A nanobody against a DUF4241 domain-containing protein, followed edit by edit

The most distinctive residue of this site is a tryptophan, held in a loop of the target, a DUF4241 domain-containing protein from Actinoallomurus. Tryptophan is large, flat and aromatic, so it offers a binder a broad surface to lie against. Around it the target presents a phenylalanine, several prolines, a handful of acids and an arginine. The binder is a nanobody, a single antibody domain that reaches its target mainly through three loops, CDR1, CDR2 and CDR3. Every structure and every ranking below is computed; no experiment stands behind them, and whether any of these designs really binds is unknown.

Target sequence: MLRPRDYDRLFVSGATFHDGGWHCTIQLDHGRLSLPSGRVAASEPGFPTEAFTQTVPPGRYPIVLAVVEYRRSADGDVVDERVAAARLVIRDEPVDAWELALWPGQDVAALGPREYFGYPVDGGQGSFADADGVQALHEEADGEWWQDFRMDVSDRPTSPTADGPDGEPILVGFTTGVGDGVYPTWIGRTRDGDVACFVTDFFLLPEDRPLGDGPAPAR

Starting nanobody: QVQLQESGGGLVAAGGSLRLSCAASGNLFKYSSFGWYRQAPGKERELVASINYRGRTNYADSVKGRFTISRDNAKNTVYLAMASLKPEDTAVYYCAAKDKAIGSPDDGDSDGYNYWGQGTQVTVSS

Predicted starting complex, target first:
């Protein structure tokens, strides 16, 4: 099984680093997700998906995006923006351990040494959603609702939404790093075993590059 | 674990049509990409058609315009509709799948398939 990263380090506003001659800065983008069912889904928007086996109390929760801004010089204009990871915050507490979020029937014992469960992306977009609310949108709109949503999320790192019946966002969308791939969602647990967060990693940043100053150390 | 079972093969005259089916087990079908391969005697196995989890298709040049791959997520089934069959289409046809709900840093976008059916014989007579 793939080892989780220390995702708390990705969600530090203003952190700087160099990558391939680029001057990079992490900025946090903020949103909110309504989970009236407490059943969580992560997927490409508009694609039917399973809820994770882990539930949370029904409620409204912060979304945080770790957005990497690319500049040719430290004081230059932003040339490009990419989402490195997306975080659904359940409890604002330190994470003690990370585990894969699983669909019903998935077993981590079936994974090879570097394998992981995740969701596939073919349109460069991901989401966190209320699983039941999104399913209701699919049924009501006969599967067409995401075509309008996709037009709204084009070329933006910000978090466009799809709303439930009460006008609260039941899906928060975002771009997925460099685009297409298969991306894991991790559950961060507190020392007491409570769910602190869900984090989807888009593999934008290499594991061996610490955040902060300069290029990776010589080996 | 995904299991694949092909059906619909048989003997058909040149210019005829057949429809192959590939039934997939389990609830991972909607996140799987599929391919149809064929292997004639003494030849290497070749990709004939593919369909990804979103329904995007690709075809070998030798079958474009004659073969159509499709999927039915409600029935957990992939199809290969074959028309205008030629004697050179004679082969064992295999269904293959890649589970796109599993990732690996070692895999690329053009990765091979993880699961294979037993094959079904198609024979096109002159």
């Amino acid at each position: 099984m793939l080892r989780p990263r220390d995702y708390d380090r990705l969600f530090v506003s203003g952190a700087t680093f160099h990558d391939g001659g680029w001057h990079c800065t992490i900025q946090l983008d903020h949103g909110r997700l309504s989970l009236p069912s407490g059943r969580v889904a992560a997927s490409e928007p508009g694609f039917p998906t399973e809820a994770f086996t882990q539930t949370v109390p029904p409620g409204r929760y912060p979304i945080v995006l770790a957005v990497v801004e690319y500049r040719r010089s430290a004081d230059g204009d932003v040339v490009d923006e990419r989402v490195a990871a997306a975080r659904l915050v359940i409890r604002d507490e330190p994470v003690d351990a990370w585990e894969l979020a699983l669909w019903p029937g998935q077993d981590v014992a079936a994974l090879g040494p570097r394998e992981y469960f995740g969701y596939p992306v073919d349109g460069g977009q991901g989401s966190f959603a209320d699983a039941d609310g999104v399913q209701a949108l699919h049924e009501e709109a006969d599967g067409e609702w995401w075509q309008d949503f996709r037009m709204d999320v084009s070329d933006r790192p910000t978090s466009p939404t799809a709303d439930g019946p009460d006008g609260e966002p039941i899906l928060v969308g975002f771009t997925t790093g460099v685009g297409d791939g298969v991306y894991p969602t991790w559950i961060g647990r507190t020392r007491d075993g409570d769910v602190a967060c869900f984090v989807t990693d888009f593999f934008l940043l290499p594991e061996d590059r610490p955040l902060g100053d300069g290029p990776a150390p010589a080996r | 674990q995904v299991q694949l079972q092909e059906s619909g093969g048989g003997l058909v005259a040149a210019g005829g049509s057949l429809r192959l089916s590939c039934a997939a087990s389990g609830n991972l079908f909607k996140y799987s990409s599929f391919g149809w391969y064929r292997q004639a005697p003494g030849k290497e196995r070749e990709l004939v058609a593919s369909i990804n989890y979103r329904g995007r298709t690709n075809y070998a040049d030798s079958v474009k315009g004659r073969f159509t791959i499709s999927r039915d997520n409600a029935k957990n089934t992939v199809y290969l509709a074959m028309a205008s069959l030629k004697p050179e289409d004679t082969a064992v046809y295999y269904c293959a799948a890649k589970d796109k709900a599993i990732g690996s840093p070692d895999d690329g976008d053009s990765d091979g398939y993880n699961y294979w059916g037993q094959g079904t014989q198609v024979t096109v007579s002159s």

Residues are numbered sequentially along each chain as shown, not by an antibody scheme. The tryptophan is W103 of the target. In the starting model, the binder's Y31 in CDR1 lies against it and also against F47, T49 and P120, while hydrogen-bonding to T49 and to the backbone of P48. Its neighbor K30 forms a salt bridge with E50. In CDR2, Y53 packs among F47, P120 and D122, R54 pairs with E44, and R56 pairs with D122. In CDR3, A101 and G103 make backbone hydrogen bonds with G118 and Y116, I102 sits among L111, E115 and F117, and D106 pairs with R114. This design is the first reference; each step edits the current reference, and an edit is carried forward only if the result is predicted to be better.

Step 1 is A101G, in CDR3. The alanine's small side chain touches the target's W103, and its backbone bonds with that of G118. The edited design is expected to be a weaker binder, so the reference stands. G101 keeps the backbone bond but loses the contact with W103, and Y31 loses its hydrogen bond to T49. The likely reason is that glycine has no side chain to offer the tryptophan.

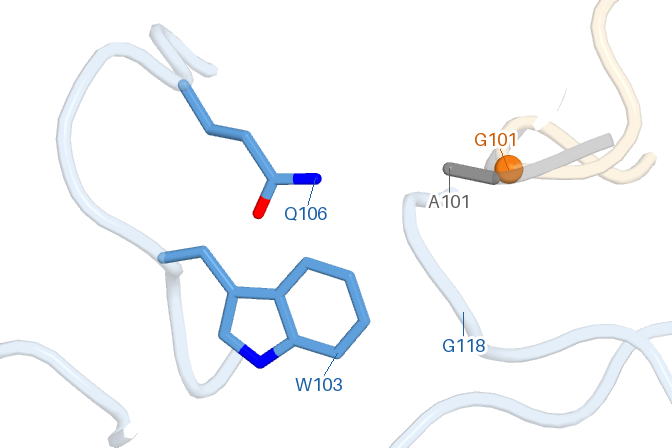
A101G in close-up, with the old side chain in gray, the new residue in orange and the target's W103, Q106 and G118 in blue. These views use one predicted model apiece and draw its polar contacts as dashes; the description keeps to bonds found in a majority of the models.

Step 2 pairs Y31L in CDR1 with P105L in CDR3. Y31 has the contacts described above; P105 packs on the target's R114. Together the edits are expected to make a weaker binder, and neither is kept. L31 still touches T49, W103 and P120 but loses F47 and both hydrogen bonds. L105 actually gains, reaching L2, Y116 and F203 and adding a backbone bond with R114. The losses at 31 may outweigh those gains, since leucine has no polar group to replace tyrosine's hydroxyl, though the pair cannot be separated here.

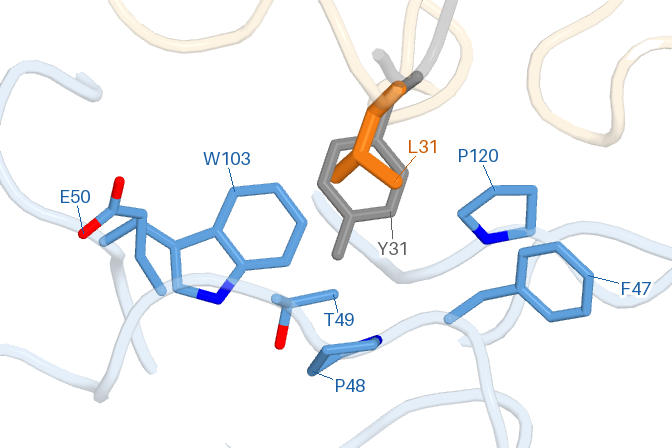
Y31L in close-up, with the target's F47, P48, T49, E50, W103 and P120.

Step 3 tries Y31L again, this time with A101L. Both original residues touch W103, Y31 through its ring and A101 through its methyl group. This time the design is expected to be a far weaker binder, and the reference is unchanged. The model does not settle on a trustworthy placement for either leucine, so there are no new contacts to interpret. Leucine is much bulkier than alanine, and crowding at 101 is a possible cause, but the two edits came together.

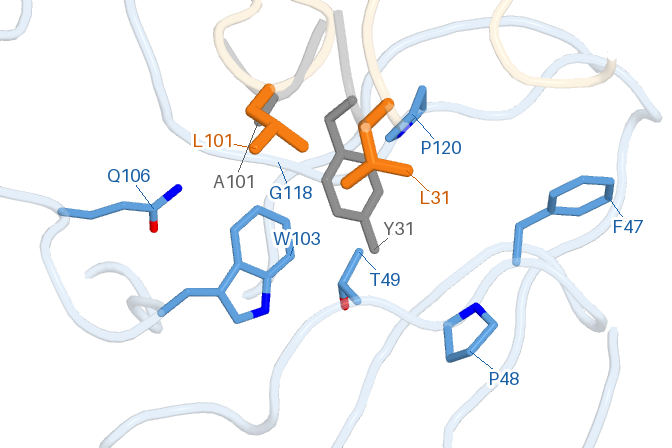
A101L and Y31L in close-up, with the target's F47, P48, T49, W103, Q106, G118 and P120.

Step 4 combines K100D and I102T, both in CDR3. K100 rests against P120, and I102 sits among L111, E115 and F117. The result is expected to bind about as well as the reference, which therefore stays. D100 still lies against P120, T102 keeps only E115, and Y31 picks up a contact with E50. The greasy contacts of I102 may matter less than they appear to, although one edit could be masking the other.

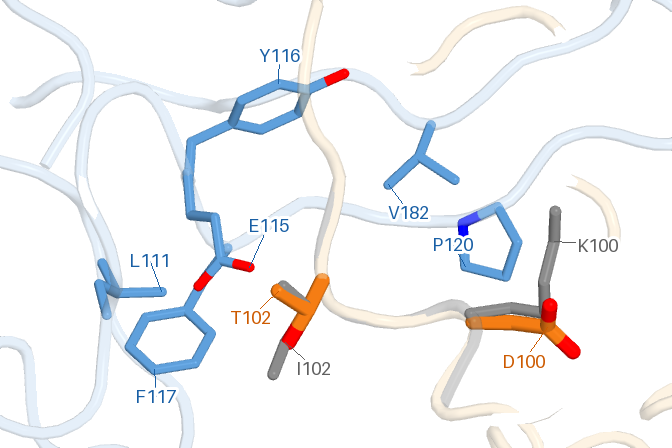
I102T and K100D in close-up, with the target's L111, E115, Y116, F117, P120 and V182.

Step 5 is Y31E alone. The reference tyrosine combines aromatic packing on F47, W103 and P120 with hydrogen bonds to T49 and the backbone of P48. With glutamate in its place, the nanobody is expected to be a weaker binder, and Y31 remains. E31 holds no lasting contact with the target. A charged acid is probably a poor substitute for an aromatic ring beside such largely nonpolar neighbors.

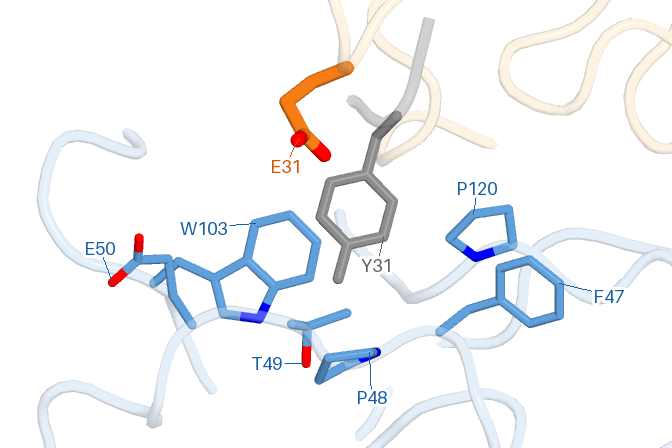
Y31E in close-up, with the target's F47, P48, T49, E50, W103 and P120.

Step 6 changes two CDR2 residues that share a partner, N52T and R56K. N52 hydrogen-bonds to the target's D122, and R56 forms a salt bridge with the same acid. No real change in binding is expected, and the reference is kept. Neither T52 nor K56 holds a steady contact, and Y53 loses its hydrogen bond to the backbone of D122. However, R54 now forms a salt bridge with D122, and that replacement charge pair may be what keeps the design level.

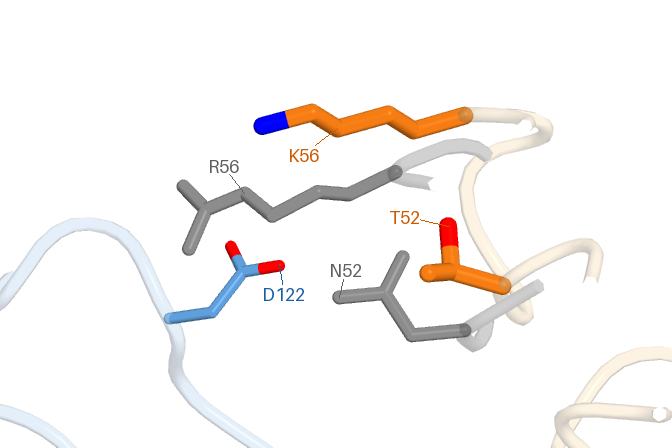
R56K and N52T in close-up, with the target's D122.

Step 7 joins K100D to G103N in CDR3. K100 touches P120, while G103 contributes a backbone hydrogen bond with Y116. The design is expected to be a far weaker binder, so both edits are dropped. D100 still meets P120, and N103 keeps the backbone bond while adding contacts with Y116 and V182. Y31, meanwhile, loses F47 and its bond to T49. Since K100D also appeared in the level result of step 4, suspicion falls on G103N, perhaps because a side chain is hard to fit where glycine had none.

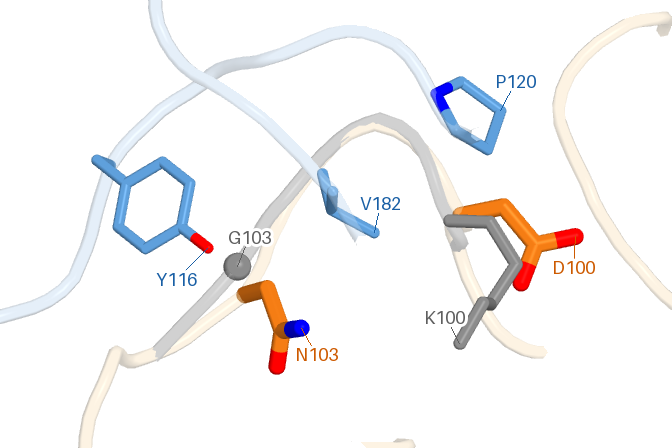
G103N and K100D in close-up, with the target's Y116, P120 and V182.

Step 8 brings Y53N in CDR2 together with I102T in CDR3. Y53 packs on F47, P120 and D122 and hydrogen-bonds to E44 and to the backbone of P120, V121 and D122; I102 has its contacts with L111, E115 and F117. A far weaker binder is expected, and the reference does not move. Neither new residue is placed with any confidence. I102T was tolerated alongside K100D, so the loss of tyrosine's large aromatic ring at 53 is the likelier cause, though this step alone cannot prove it.

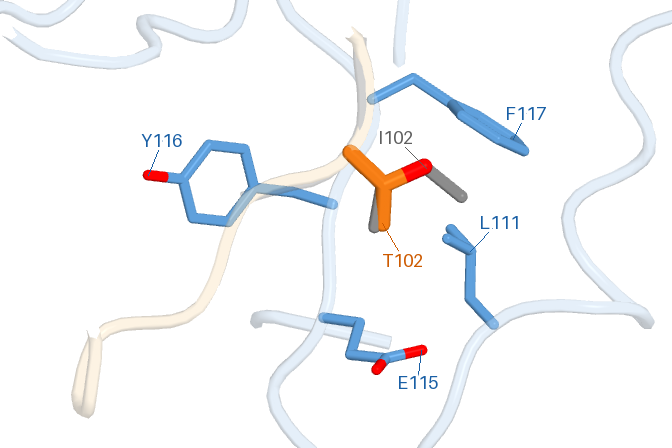
I102T in close-up, with the target's L111, E115, Y116 and F117.

Step 9 returns to the same CDR2 position with Y53W, replacing one aromatic residue with a larger one. The tyrosine's packing and its hydrogen bonds are both at stake. The edited nanobody is expected to bind about as well as before, and the reference keeps its tyrosine. W53 packs on E44, F47, P120, V121 and D122 but makes none of the old hydrogen bonds, and Y31 loses F47 and T49's hydrogen bond. Broad aromatic packing probably makes up for the lost polar contacts.

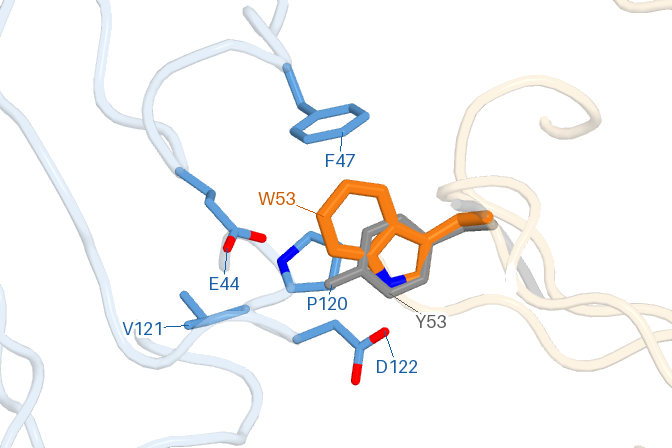
Y53W in close-up, with the target's E44, F47, P120, V121 and D122.

Step 10 is G103L, a single edit in CDR3. The glycine's role is its backbone hydrogen bond with Y116. The leucine design is expected to be a far weaker binder, and G103 stays. No reliable placement emerges for L103, so its contacts cannot be read. Size is the plain suspect: as with N103, a side chain has been added where there was none.

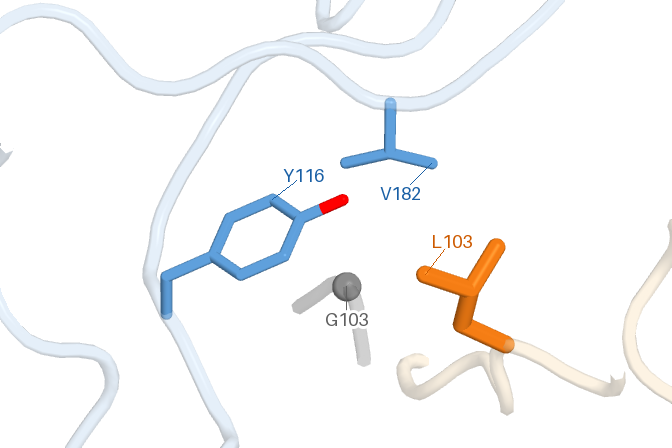
G103L in close-up, the variant laid onto the earlier design's pose, with the target's Y116 and V182.

Step 11 combines K30S in CDR1 with S104K in CDR3. K30 forms a salt bridge with E50; S104 only grazes R114, E115 and Y116. The pair is expected to make a weaker binder and is not carried forward. S30 finds no steady partner, and K104 merely brushes P113, R114 and Y116, although R54 gains a salt bridge with D122. Losing the positive charge that faces E50 may contribute, but the edits are not separated.

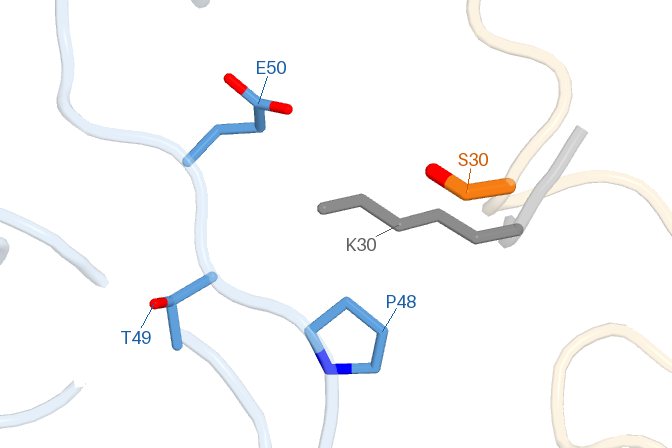
K30S in close-up, with the target's P48, T49 and E50.

Step 12 places a different positive residue at the same CDR3 position, S104R. The serine there makes only slight contact with the target. The edited design is expected to be neither stronger nor weaker, so the reference stays. R104 packs on E115 and forms a salt bridge with it. Elsewhere, N27 gains a hydrogen bond to the backbone of P104 and K30 touches F47, while K30 loses its salt bridge with E50 and Y31 its bond to T49. One charge pair seems to have been exchanged for another.

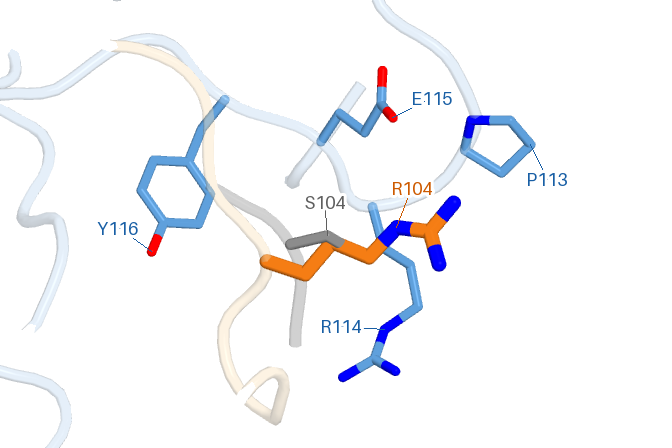
S104R in close-up, with the target's P113, R114, E115 and Y116.

Step 13 is K100M, alone. The lysine packs on P120 and forms no salt bridge. The prediction is again level, and K100 remains. M100 lies against the same proline. Because the old charge had no partner on the target, removing it probably costs little.

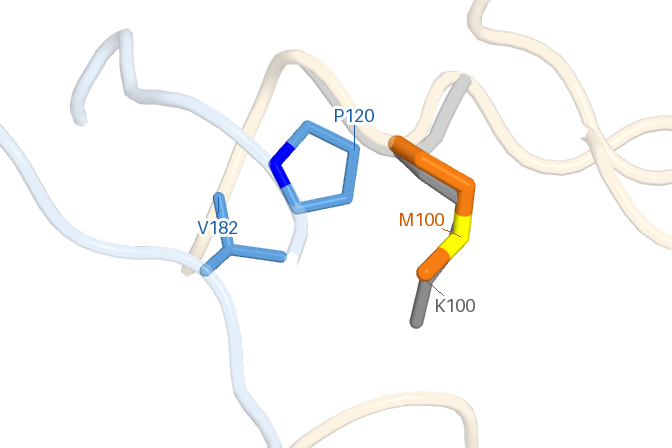
K100M in close-up, with the target's P120 and V182.

Step 14 pairs L28Y in CDR1 with S110P in CDR3. Neither original residue has a steady contact with the target. The new design is expected to be a stronger binder, and both edits are carried forward in a new reference. Y28 packs on E50, W103 and Q106 and hydrogen-bonds to the backbone of P104; P110 still touches nothing. An aromatic ring with a hydroxyl suits a neighborhood that offers both a tryptophan and a polar backbone, but any share owed to S110P remains unknown.

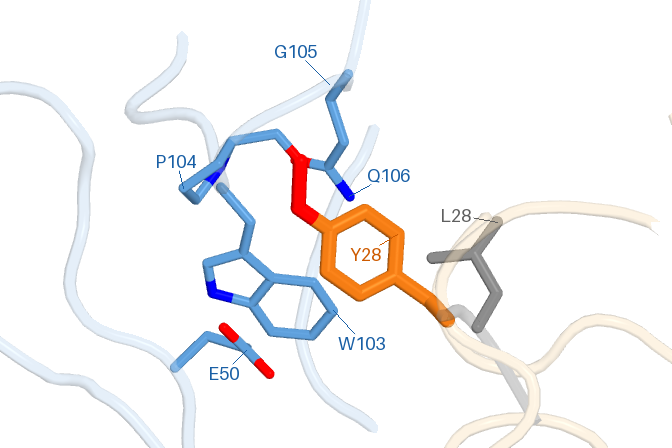
L28Y in close-up, with the target's E50, W103, P104, G105 and Q106.

Step 15 is S32I, made on that new reference. S32 is in CDR1, next to Y31, and has no steady contact with the target. This edit, too, is expected to give a stronger binder, so I32 joins Y28 and P110 in the reference. I32 itself makes no contact. P105 gains L2, while Y28 gives up Q106. These small shifts do not explain the improvement.

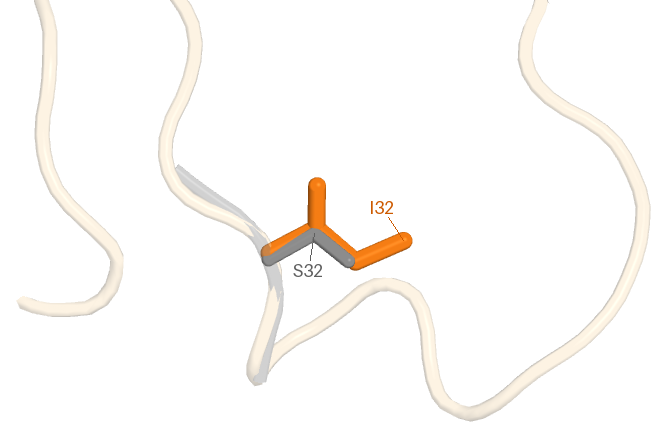
S32I in close-up, where no target residue is close enough to be drawn.

Step 16 changes K30T and P105I together. In the current reference K30 pairs with E50, and P105 packs on L2, R114 and Y116. The double edit is expected to make a weaker binder, and the reference holds. T30 touches F47 instead of pairing with E50. I105 keeps L2 and R114, swaps Y116 for F203 and adds a backbone bond with R114. R54 gains a salt bridge with D122, but N52 and Y53 lose their contacts there. The lost charge pair at 30 may matter, yet the contacts do not single out either edit.

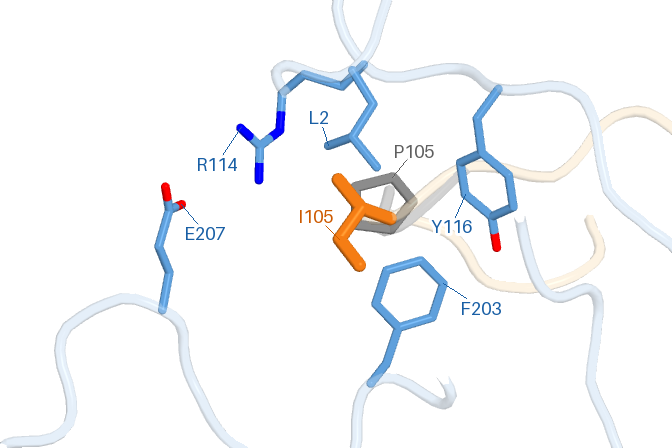
P105I in close-up, with the target's L2, R114, Y116, F203 and E207.

Step 17 combines Y28I and Y31W, both in CDR1. Y28 packs on E50 and W103 and bonds to the backbone of P104; Y31 packs on F47, W103 and P120 and bonds to the backbone of P48. Here the prediction is a weaker binder, and both tyrosines stay. I28 only skims Q106. W31 retains all three packing partners but not the hydrogen bond, and N52 and Y53 lose their contacts with D122. Both edits remove a tyrosine hydroxyl that was bonded to the target, which may be the shared weakness.

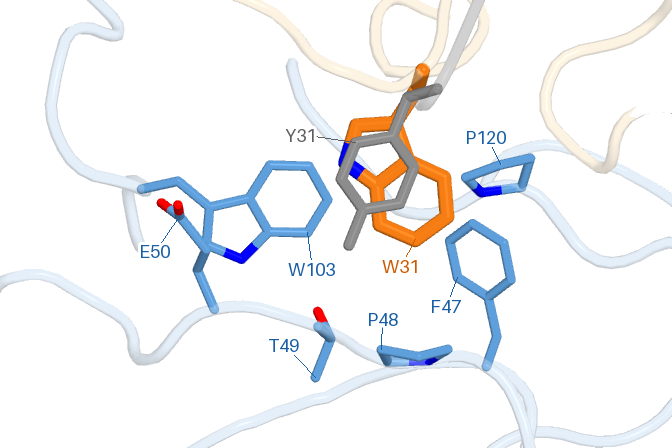
Y31W in close-up, with the target's F47, P48, T49, E50, W103 and P120.

The best design overall is therefore the reference from step 15, carrying L28Y, S110P and S32I. It is expected to be a far stronger binder than the starting nanobody.

Final nanobody: QVQLQESGGGLVAAGGSLRLSCAASGNYFKYISFGWYRQAPGKERELVASINYRGRTNYADSVKGRFTISRDNAKNTVYLAMASLKPEDTAVYYCAAKDKAIGSPDDGDPDGYNYWGQGTQVTVSS

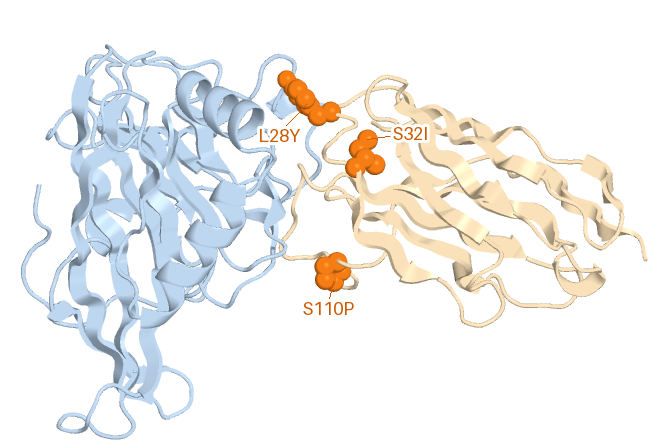
The whole final complex, with the target in pale blue, the binder in pale orange and the side chains that differ from the start as orange spheres.

What this target wants, as far as the predictions go, is aromatic side chains that can also hydrogen-bond, set around W103 and F47. Position 31 is the clearest case: leucine, glutamate and tryptophan all appear in weaker designs, and all lose the tyrosine's bond to the backbone of P48, though only glutamate was tried alone. Tyrosine is also favored at 28, with the caution that it arrived with S110P and was removed along with Y31. At 53 the predictions favor a large aromatic residue, tyrosine or tryptophan, and asparagine looks risky.

In CDR3, small residues matter. Position 101 favors alanine: glycine is predicted to be weaker, and leucine appears in a much weaker pair. Position 103 favors glycine, since leucine alone is expected to be very damaging and asparagine falls in an equally poor pair. Proline at 105 is the safer choice, but both replacements came with other edits.

The target's acids call for positive charge, with some freedom about where it sits. Lysine at 30 faces E50, and both designs that replace it are predicted to be weaker, yet each carried a second edit, and S104R lost that salt bridge without penalty. Around D122, R54 can apparently cover for N52 and R56. Position 100 needs no charge, since methionine does as well as lysine, and I102 tolerated threonine in one pair. Isoleucine at 32 is favored on its own evidence, for reasons the contacts do not show. The main things to avoid are an acid at 31, added bulk at 103, and the loss of the aromatic ring at 53.